The target is the damage-inducible protein DinB from Phycisphaerae: MSQNDPDHQTDPHAVLLAHDRWANNQLYAACQALSQEQFTQPFPMGTGSLRNNLVHNLGAMRGWTDVLDETESRPRLEEGQHTLDDIIAMHDPIADDFQRAALRRPFDTIINRQRGDESYTFTVGGILAHVTTHSMHHRAQCLNMLRQLGIESLPRSSVMEWMLFADTQ

The starting design is a 79-residue minibinder: GYIVTYYKVTAKIYTPEDEDDPFFEDTRFLNEAEFEQLLAVAPTARAIALLFASDFDFFPAKIDRVEVVIEEGEVEYKN

In silico complex, binder last:
Amino acid sequence: MSQNDPDHQTDPHAVLLAHDRWANNQLYAACQALSQEQFTQPFPMGTGSLRNNLVHNLGAMRGWTDVLDETESRPRLEEGQHTLDDIIAMHDPIADDFQRAALRRPFDTIINRQRGDESYTFTVGGILAHVTTHSMHHRAQCLNMLRQLGIESLPRSSVMEWMLFADTQ
Amino acid sequence: GYIVTYYKVTAKIYTPEDEDDPFFEDTRFLNEAEFEQLLAVAPTARAIALLFASDFDFFPAKIDRVEVVIEEGEVEYKN
Repeated sequence: MSQNDPDHQTDPHAVLLAHDRWANNQLYAACQALSQEQFTQPFPMGTGSLRNNLVHNLGAMRGWTDVLDETESRPRLEEGQHTLDDIIAMHDPIADDFQRAALRRPFDTIINRQRGDESYTFTVGGILAHVTTHSMHHRAQCLNMLRQLGIESLPRSSVMEWMLFADTQ
Repeated sequence: GYIVTYYKVTAKIYTPEDEDDPFFEDTRFLNEAEFEQLLAVAPTARAIALLFASDFDFFPAKIDRVEVVIEEGEVEYKN
């Protein structure tokens, strides 16, 4: 598989991973203009606030990386207090690890996750699809929270917007 | 503005190793359609808690008990 093959860089899985990283950064940039009170303001959607949704997405990505690597689950990120700067600092390492773990084996690889008497079965491709679509779901909630905060110019977030605008920044 | 119903769903999973602190706790705010869909696919407290935990692969080795609390509310959103 050639890394210089343009058709491999346009495969849907590659698009979803690249878009996820870009969309998170768009949202982080929009959040940098907020006060701490706005960033942590409670809303009855998602996990309850912008901060909680952003941490939740990182926590999910990191947790599923542990599944892909077949290692013990790390403590939930949500158990800590995280500033926006903490979230931004954690993002690239977590995204890099997830990308590595999701792409190192064929997507039809079956992962069995044994927890005492319970057994859970996943595919590598299913995990990749779950994490990227789960992130989109919670980012949409964040966009609604920003609108409710009165932010008139919401960050771009869609895959179409990524295709149109990501290289012009 | 417009008014929507929401459901605040808090799920806790307890293990034998710690009867007082949950192994997993998470809260989701669902609109009416999301809540109906949740109950259709996860009709028990155990199913709800495991569905929430699945976002993180936070399944315990052994479950002592599960607690799920559902609270209904209303919110007004800006147009």

The site had two main patches. At one, the binder's strands laid Tyr6, Phe29, Val75 and Tyr77 against a target loop running from Pro44 to Gly48. At the other, the end of the binder's second helix and the loop after it, residues 54 to 59, met the target's His56, Trp64 and His134, along with its arginines 76, 113 and 115. All structures and binding effects described here were computed, not measured. Each design was made from the best one so far, called the parent, and compared with it.

The first design changed Phe29 to Tyr and Val75 to Tyr, and its predicted affinity was higher. Tyr29 kept the old ring's contacts with the target's Pro44 loop, including a backbone hydrogen bond to Gly46. Valine had reached only target Pro44, whereas Tyr75 also touched Met45 and hydrogen-bonded to Gln148. That longer reach may have helped, though neither substitution was tested alone. Both were carried forward.

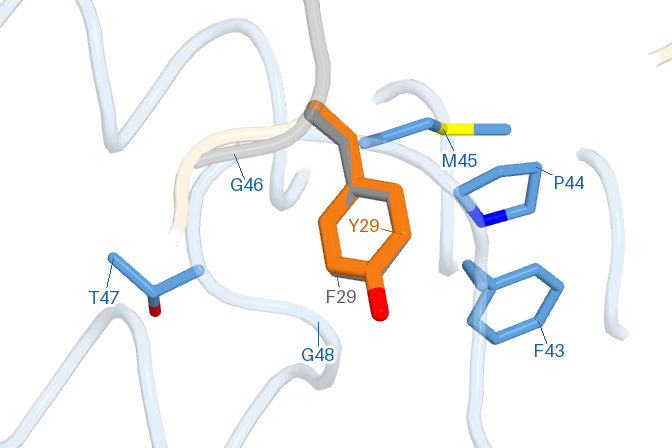
Phe29 to Tyr, with the old side chain in gray, the new one in orange and target residues Phe43 to Gly48 in blue. Here and below, any dashes link polar atoms that lie close in one sampled model; the discussion ignores those that don't recur across predictions.

Tyr29 to Val with Phe56 to Tyr was strongly disfavored by the calculation. In the parent, Tyr29 lay along the Pro44 loop and Phe56 rested against target His56, Gly59 and Ala60. The variant could not be placed reliably on the target, leaving no contacts to show which substitution did the damage.

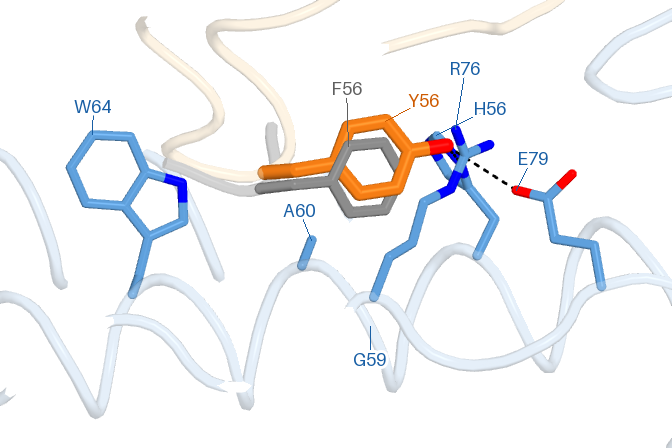
Phe56 to Tyr, near target His56, Gly59, Ala60 and Trp64.

Changing Tyr29 to His and Phe59 to Ser gave a much lower predicted affinity, again without a dependable bound structure. Phe59 had leaned on target Tyr120 and Phe122, an aromatic contact that a small polar serine would hardly replace. The histidine may also have contributed to the loss.

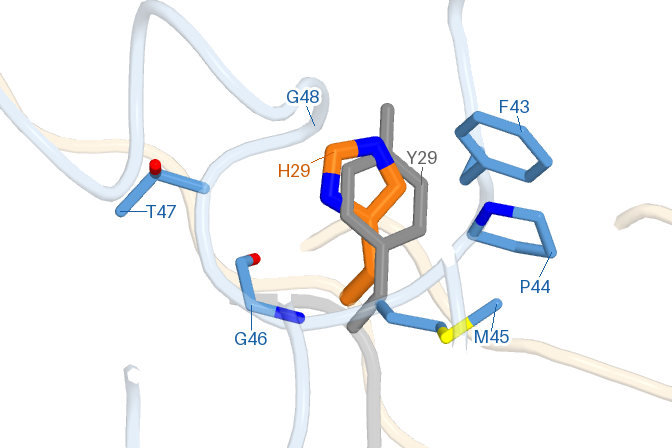
Tyr29 to His, beside the target loop from Phe43 to Gly48.

The design with Arg28 to Lys and Phe58 to Met was inferior by the score. Position 28 only grazed the target either way, and methionine lay against target Arg76 as phenylalanine had. Nearby, however, binder Asp55 lost its hold on target His134, and binder Phe56 came away from Ala60, suggesting that the helix end sat less well.

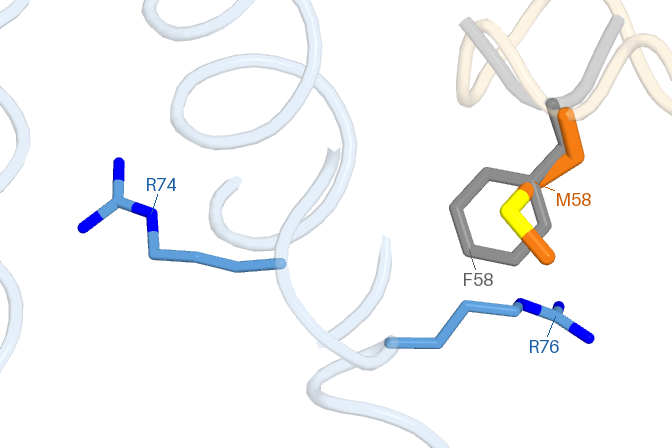
Phe58 to Met, with target Arg74 and Arg76.

Tyr29 to Met, on its own, lowered predicted affinity sharply. No trustworthy binding arrangement emerged. Methionine is hydrophobic but flexible, and it may have offered the Pro44 loop a less well-defined surface than tyrosine did.

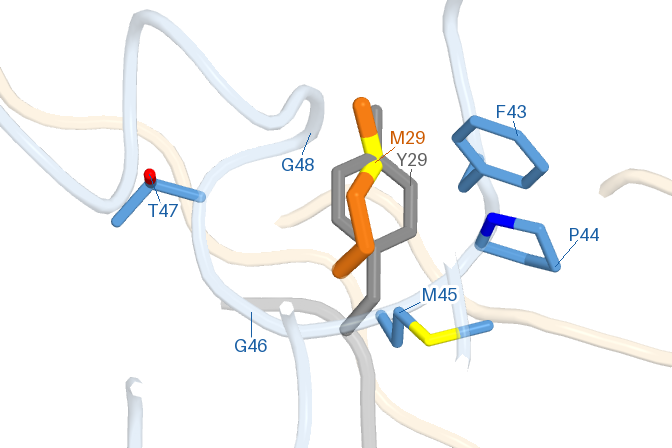
Tyr29 to Met, next to target Pro44, Met45 and Gly46.

Asp57 to Gly was strongly favored by the calculation. The aspartate had looked useful, forming salt bridges with target Arg113 and Arg115 and a hydrogen bond with Ser73, while glycine only brushed Trp64, Val67 and Ser73. Elsewhere, binder Asp26 settled against target Arg76, and binder Asp55 gained a backbone hydrogen bond to His130 while losing its bond to His134.

These contacts do not readily explain so large a gain. Glycine can adopt backbone angles that strain other residues, so it may have eased the turn out of the helix. It may also have avoided the cost of stripping water from a carboxylate, which salt bridges do not always repay. This design became the parent.

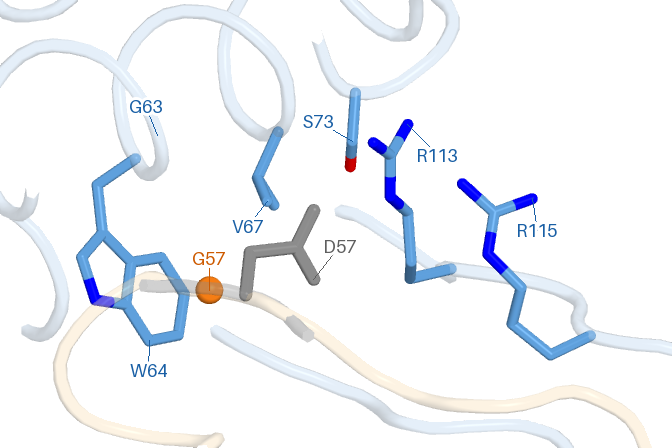
Asp57 to Gly, among target Trp64, Val67, Ser73, Arg113 and Arg115.

With Asp55 to His and Lys78 to His, predicted affinity was lower. His55 kept the backbone hydrogen bonds to target Trp64 and His130 but no longer pressed against His134, and His78 lacked the lysine's backbone bond to target Gln148. Either loss could account for the result.

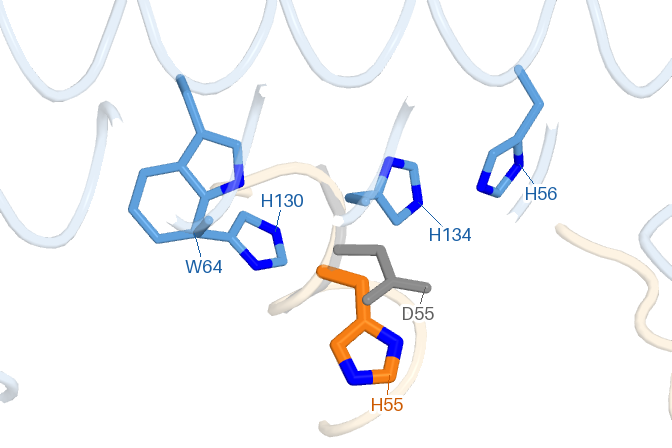
Asp55 to His, with target His56, Trp64, His130 and His134.

Pro60 to Val together with Lys78 to Pro was disfavored. Val60 gained a backbone hydrogen bond with target Gly116, but Pro78 made no lasting contact, and its neighbor Tyr77 left target Met45. Proline restricts the backbone and has no amide hydrogen, so it may have disturbed the binder's tail by more than the new bond could offset.

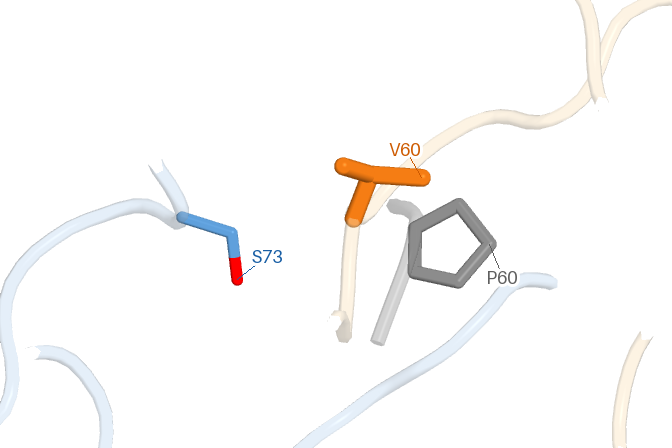
Pro60 to Val near target Ser73, with the old binder laid onto the new pose.

Asp21 to Glu and Tyr75 to Phe left the score essentially unchanged. Neither acid at position 21 had a persistent partner on the target. In this parent Tyr75 simply rested on target Pro44, and phenylalanine did the same while also touching Phe43, so the hydroxyl appeared dispensable. The parent was retained.

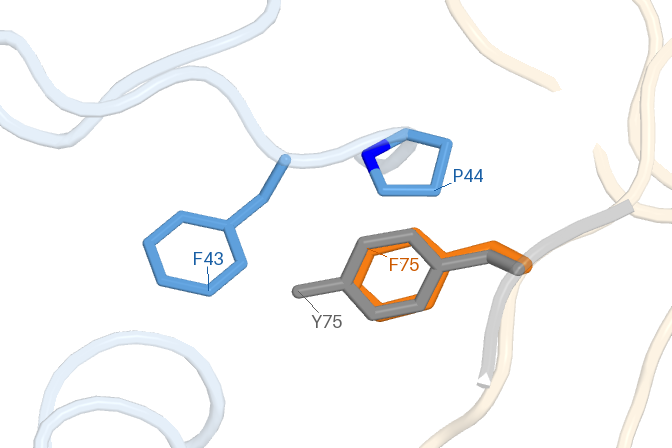
Tyr75 to Phe, beside target Phe43 and Pro44.

Ala61 to Glu made no appreciable difference to predicted affinity and was not kept. Both residues lay against target Arg115. An acid beside an arginine might seem an easy gain, but no salt bridge formed in the model.

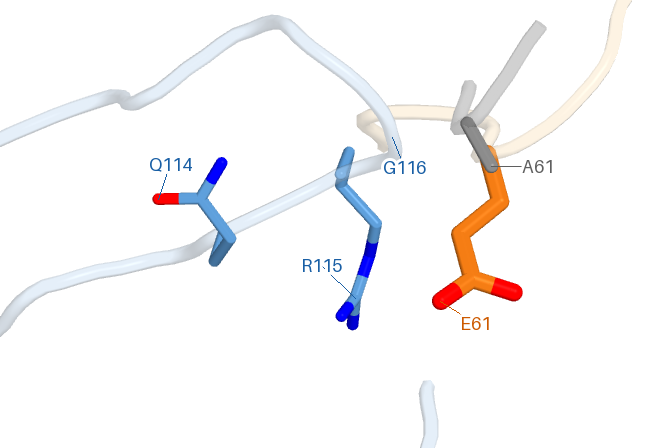
Ala61 to Glu, with target Gln114, Arg115 and Gly116.

The design carrying Asp26 to Glu and Thr27 to Leu scored about level with the parent. Glu26 preserved the salt bridge to target Arg76, added a hydrogen bond to His56 and no longer sat close to the like-charged Glu79, but it gave up packing against Arg76. Position 27 stayed at the fringe of the interface. The small changes may have canceled, and neither substitution was adopted.

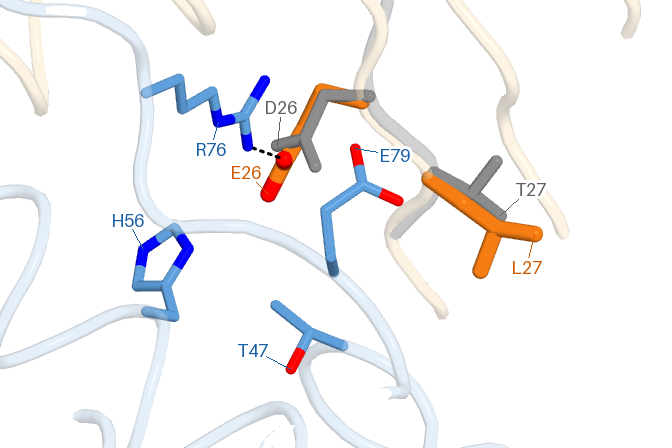
Asp26 to Glu and Thr27 to Leu, with target Thr47, His56, Arg76 and Glu79.

Tyr6 to Gln with Lys78 to Met was inferior by the score. The contacts offer little explanation: Gln6 still touched target Pro44, and Met78 kept the backbone bond to Gln148 while adding packing there. Aromatic rings stack well on proline, so glutamine may have made a poorer version of the same contact.

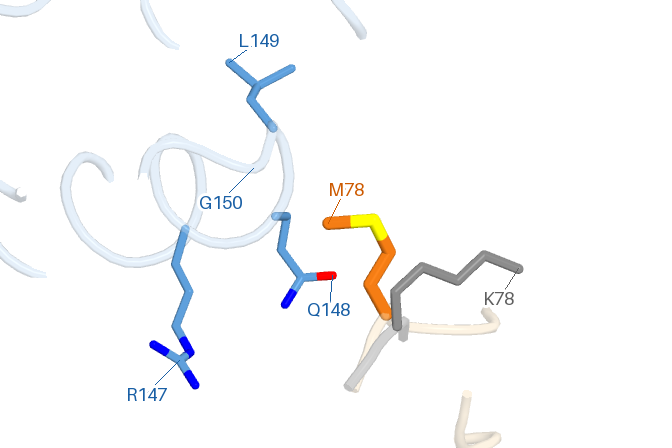
Lys78 to Met, alongside target Arg147 to Gly150.

The calculation was indifferent to Asn79 to Gln. The binder's terminal asparagine had only skimmed target Arg147, and glutamine found no stable partner, so there was probably little to lose. The parent stayed.

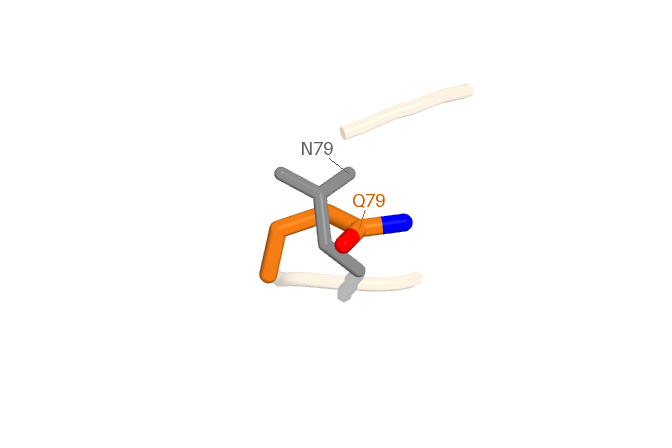
Asn79 to Gln, with no target residue close enough to be drawn.

Changing Phe56 to Gln and Phe58 to Thr produced a design superior by the score. Gln56 stayed against target His56 and Ala60, gave up Gly59 and Arg76, and hydrogen-bonded to both the backbone and the side chain of that histidine, which a phenyl ring cannot do. Position 58 exchanged packing on target Ser73 and Arg76 for a backbone bond to Arg115.

Binder Phe23 now lay along target Ser73, Arg74 and Pro75, perhaps using room freed by the smaller threonine, while binder Glu25, Asp26 and Ser54 lost some contacts. The credit belongs to the pair of substitutions, and both entered the parent.

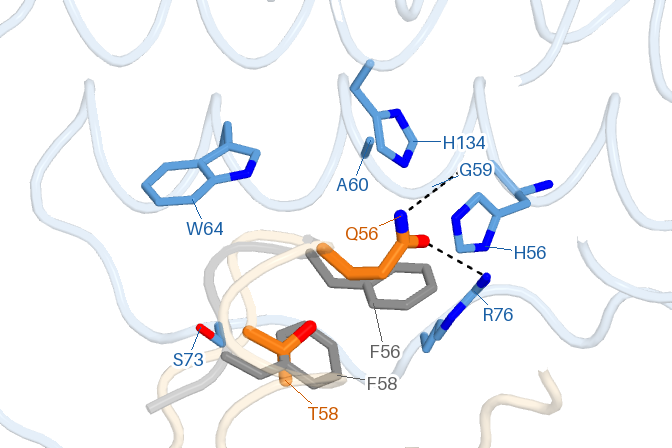
Phe56 to Gln and Phe58 to Thr, with target His56, Ala60, Ser73 and Arg76.

Predicted affinity was lower for Tyr29 to Ile combined with Tyr75 to Leu. Ile29 kept the backbone bond to target Gly46 but lost Thr47. Leu75 still met Pro44, while binder Tyr77 slipped off target Gln148. Removing both rings may have left this patch less well covered.

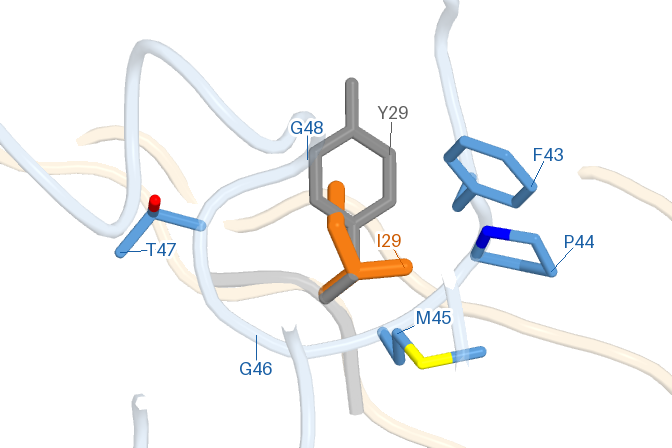
Tyr29 to Ile, against target residues Phe43 to Gly48.

Tyr29 to Val alone scored about the same as the parent. Valine lost target Thr47 and Gly48 but held Pro44, Met45 and the backbone bond to Gly46, and binder Tyr77 now reached Pro44 too. A ring at position 29 was therefore not essential in this parent. Valine's branched side chain suits a strand, which might explain why it fared better than methionine, although the two were tried in different parents. Tyr29 was retained.

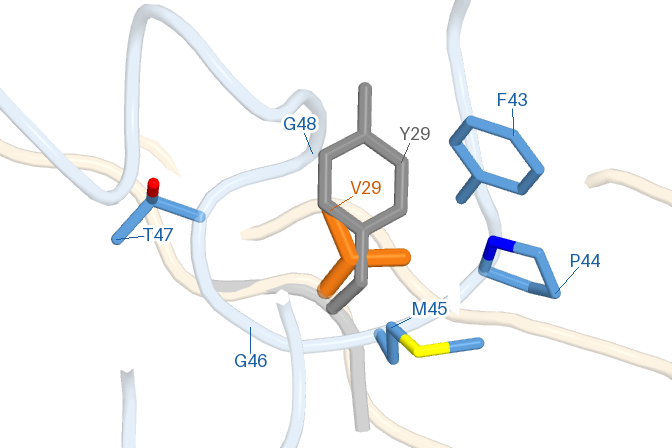
Tyr29 to Val, with target Pro44, Met45, Gly46, Thr47 and Gly48.

Pairing Tyr6 to Ser with Tyr29 to Val made predicted affinity far lower, and the binder could no longer be positioned with confidence. Since valine alone had been tolerated, the comparison points to the loss of Tyr6 from target Pro44, at least when position 29 is also small.

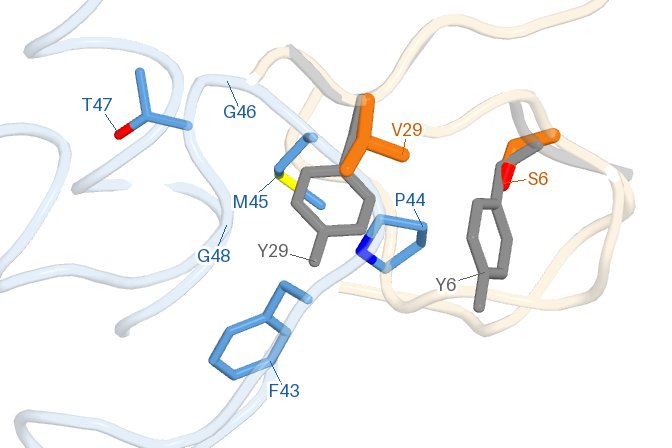
Tyr29 to Val and Tyr6 to Ser near target Phe43 to Gly48, with the variant laid onto the earlier design's pose.

The best design overall was the one that introduced Gln56 and Thr58, on top of Tyr29, Tyr75 and Gly57. Its predicted affinity was far higher than that of the start, and its interface was modelled with confidence.

Its sequence is: GYIVTYYKVTAKIYTPEDEDDPFFEDTRYLNEAEFEQLLAVAPTARAIALLFASDQGTFPAKIDRVEVVIEEGEYEYKN

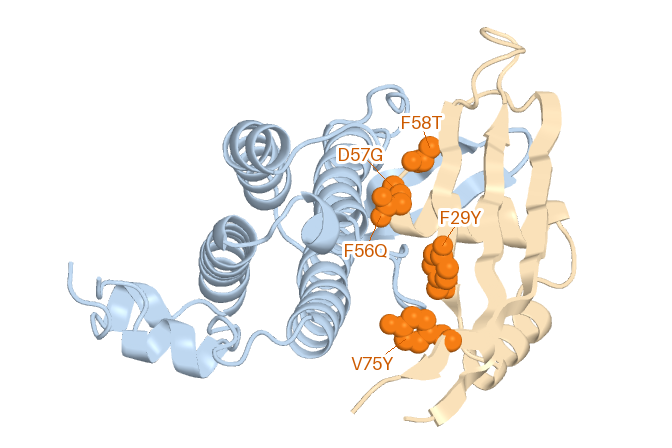
The whole final complex, with the target in pale blue, the binder in pale orange and the side chains that differ from the start as orange spheres.

Against this target, the predictions favor a largely aromatic surface over the Pro44 loop, built from binder positions 6, 29, 75 and 77 and aligned by a backbone hydrogen bond from position 29 to target Gly46. Tyrosine served at all four. Phenylalanine at 75 was tolerated, as was valine at 29 in the best design, but methionine at 29 and designs removing two of these rings together were disfavored.

At the other patch, the predictions favor glycine at binder position 57, flanked by a glutamine at 56 that can hydrogen-bond to target His56 and a threonine at 58. The best design also kept Asp55 by target His134, and Phe59 among Trp64, Val67, Tyr120 and Phe122. Designs replacing Asp55, Phe59 or the tail's Lys78 scored lower, though always with a second substitution present. Charge matching alone is a strategy to avoid here: adding an acid beside target Arg115 brought no predicted benefit, and replacing the salt-bridged acid at 57 with glycine brought the largest.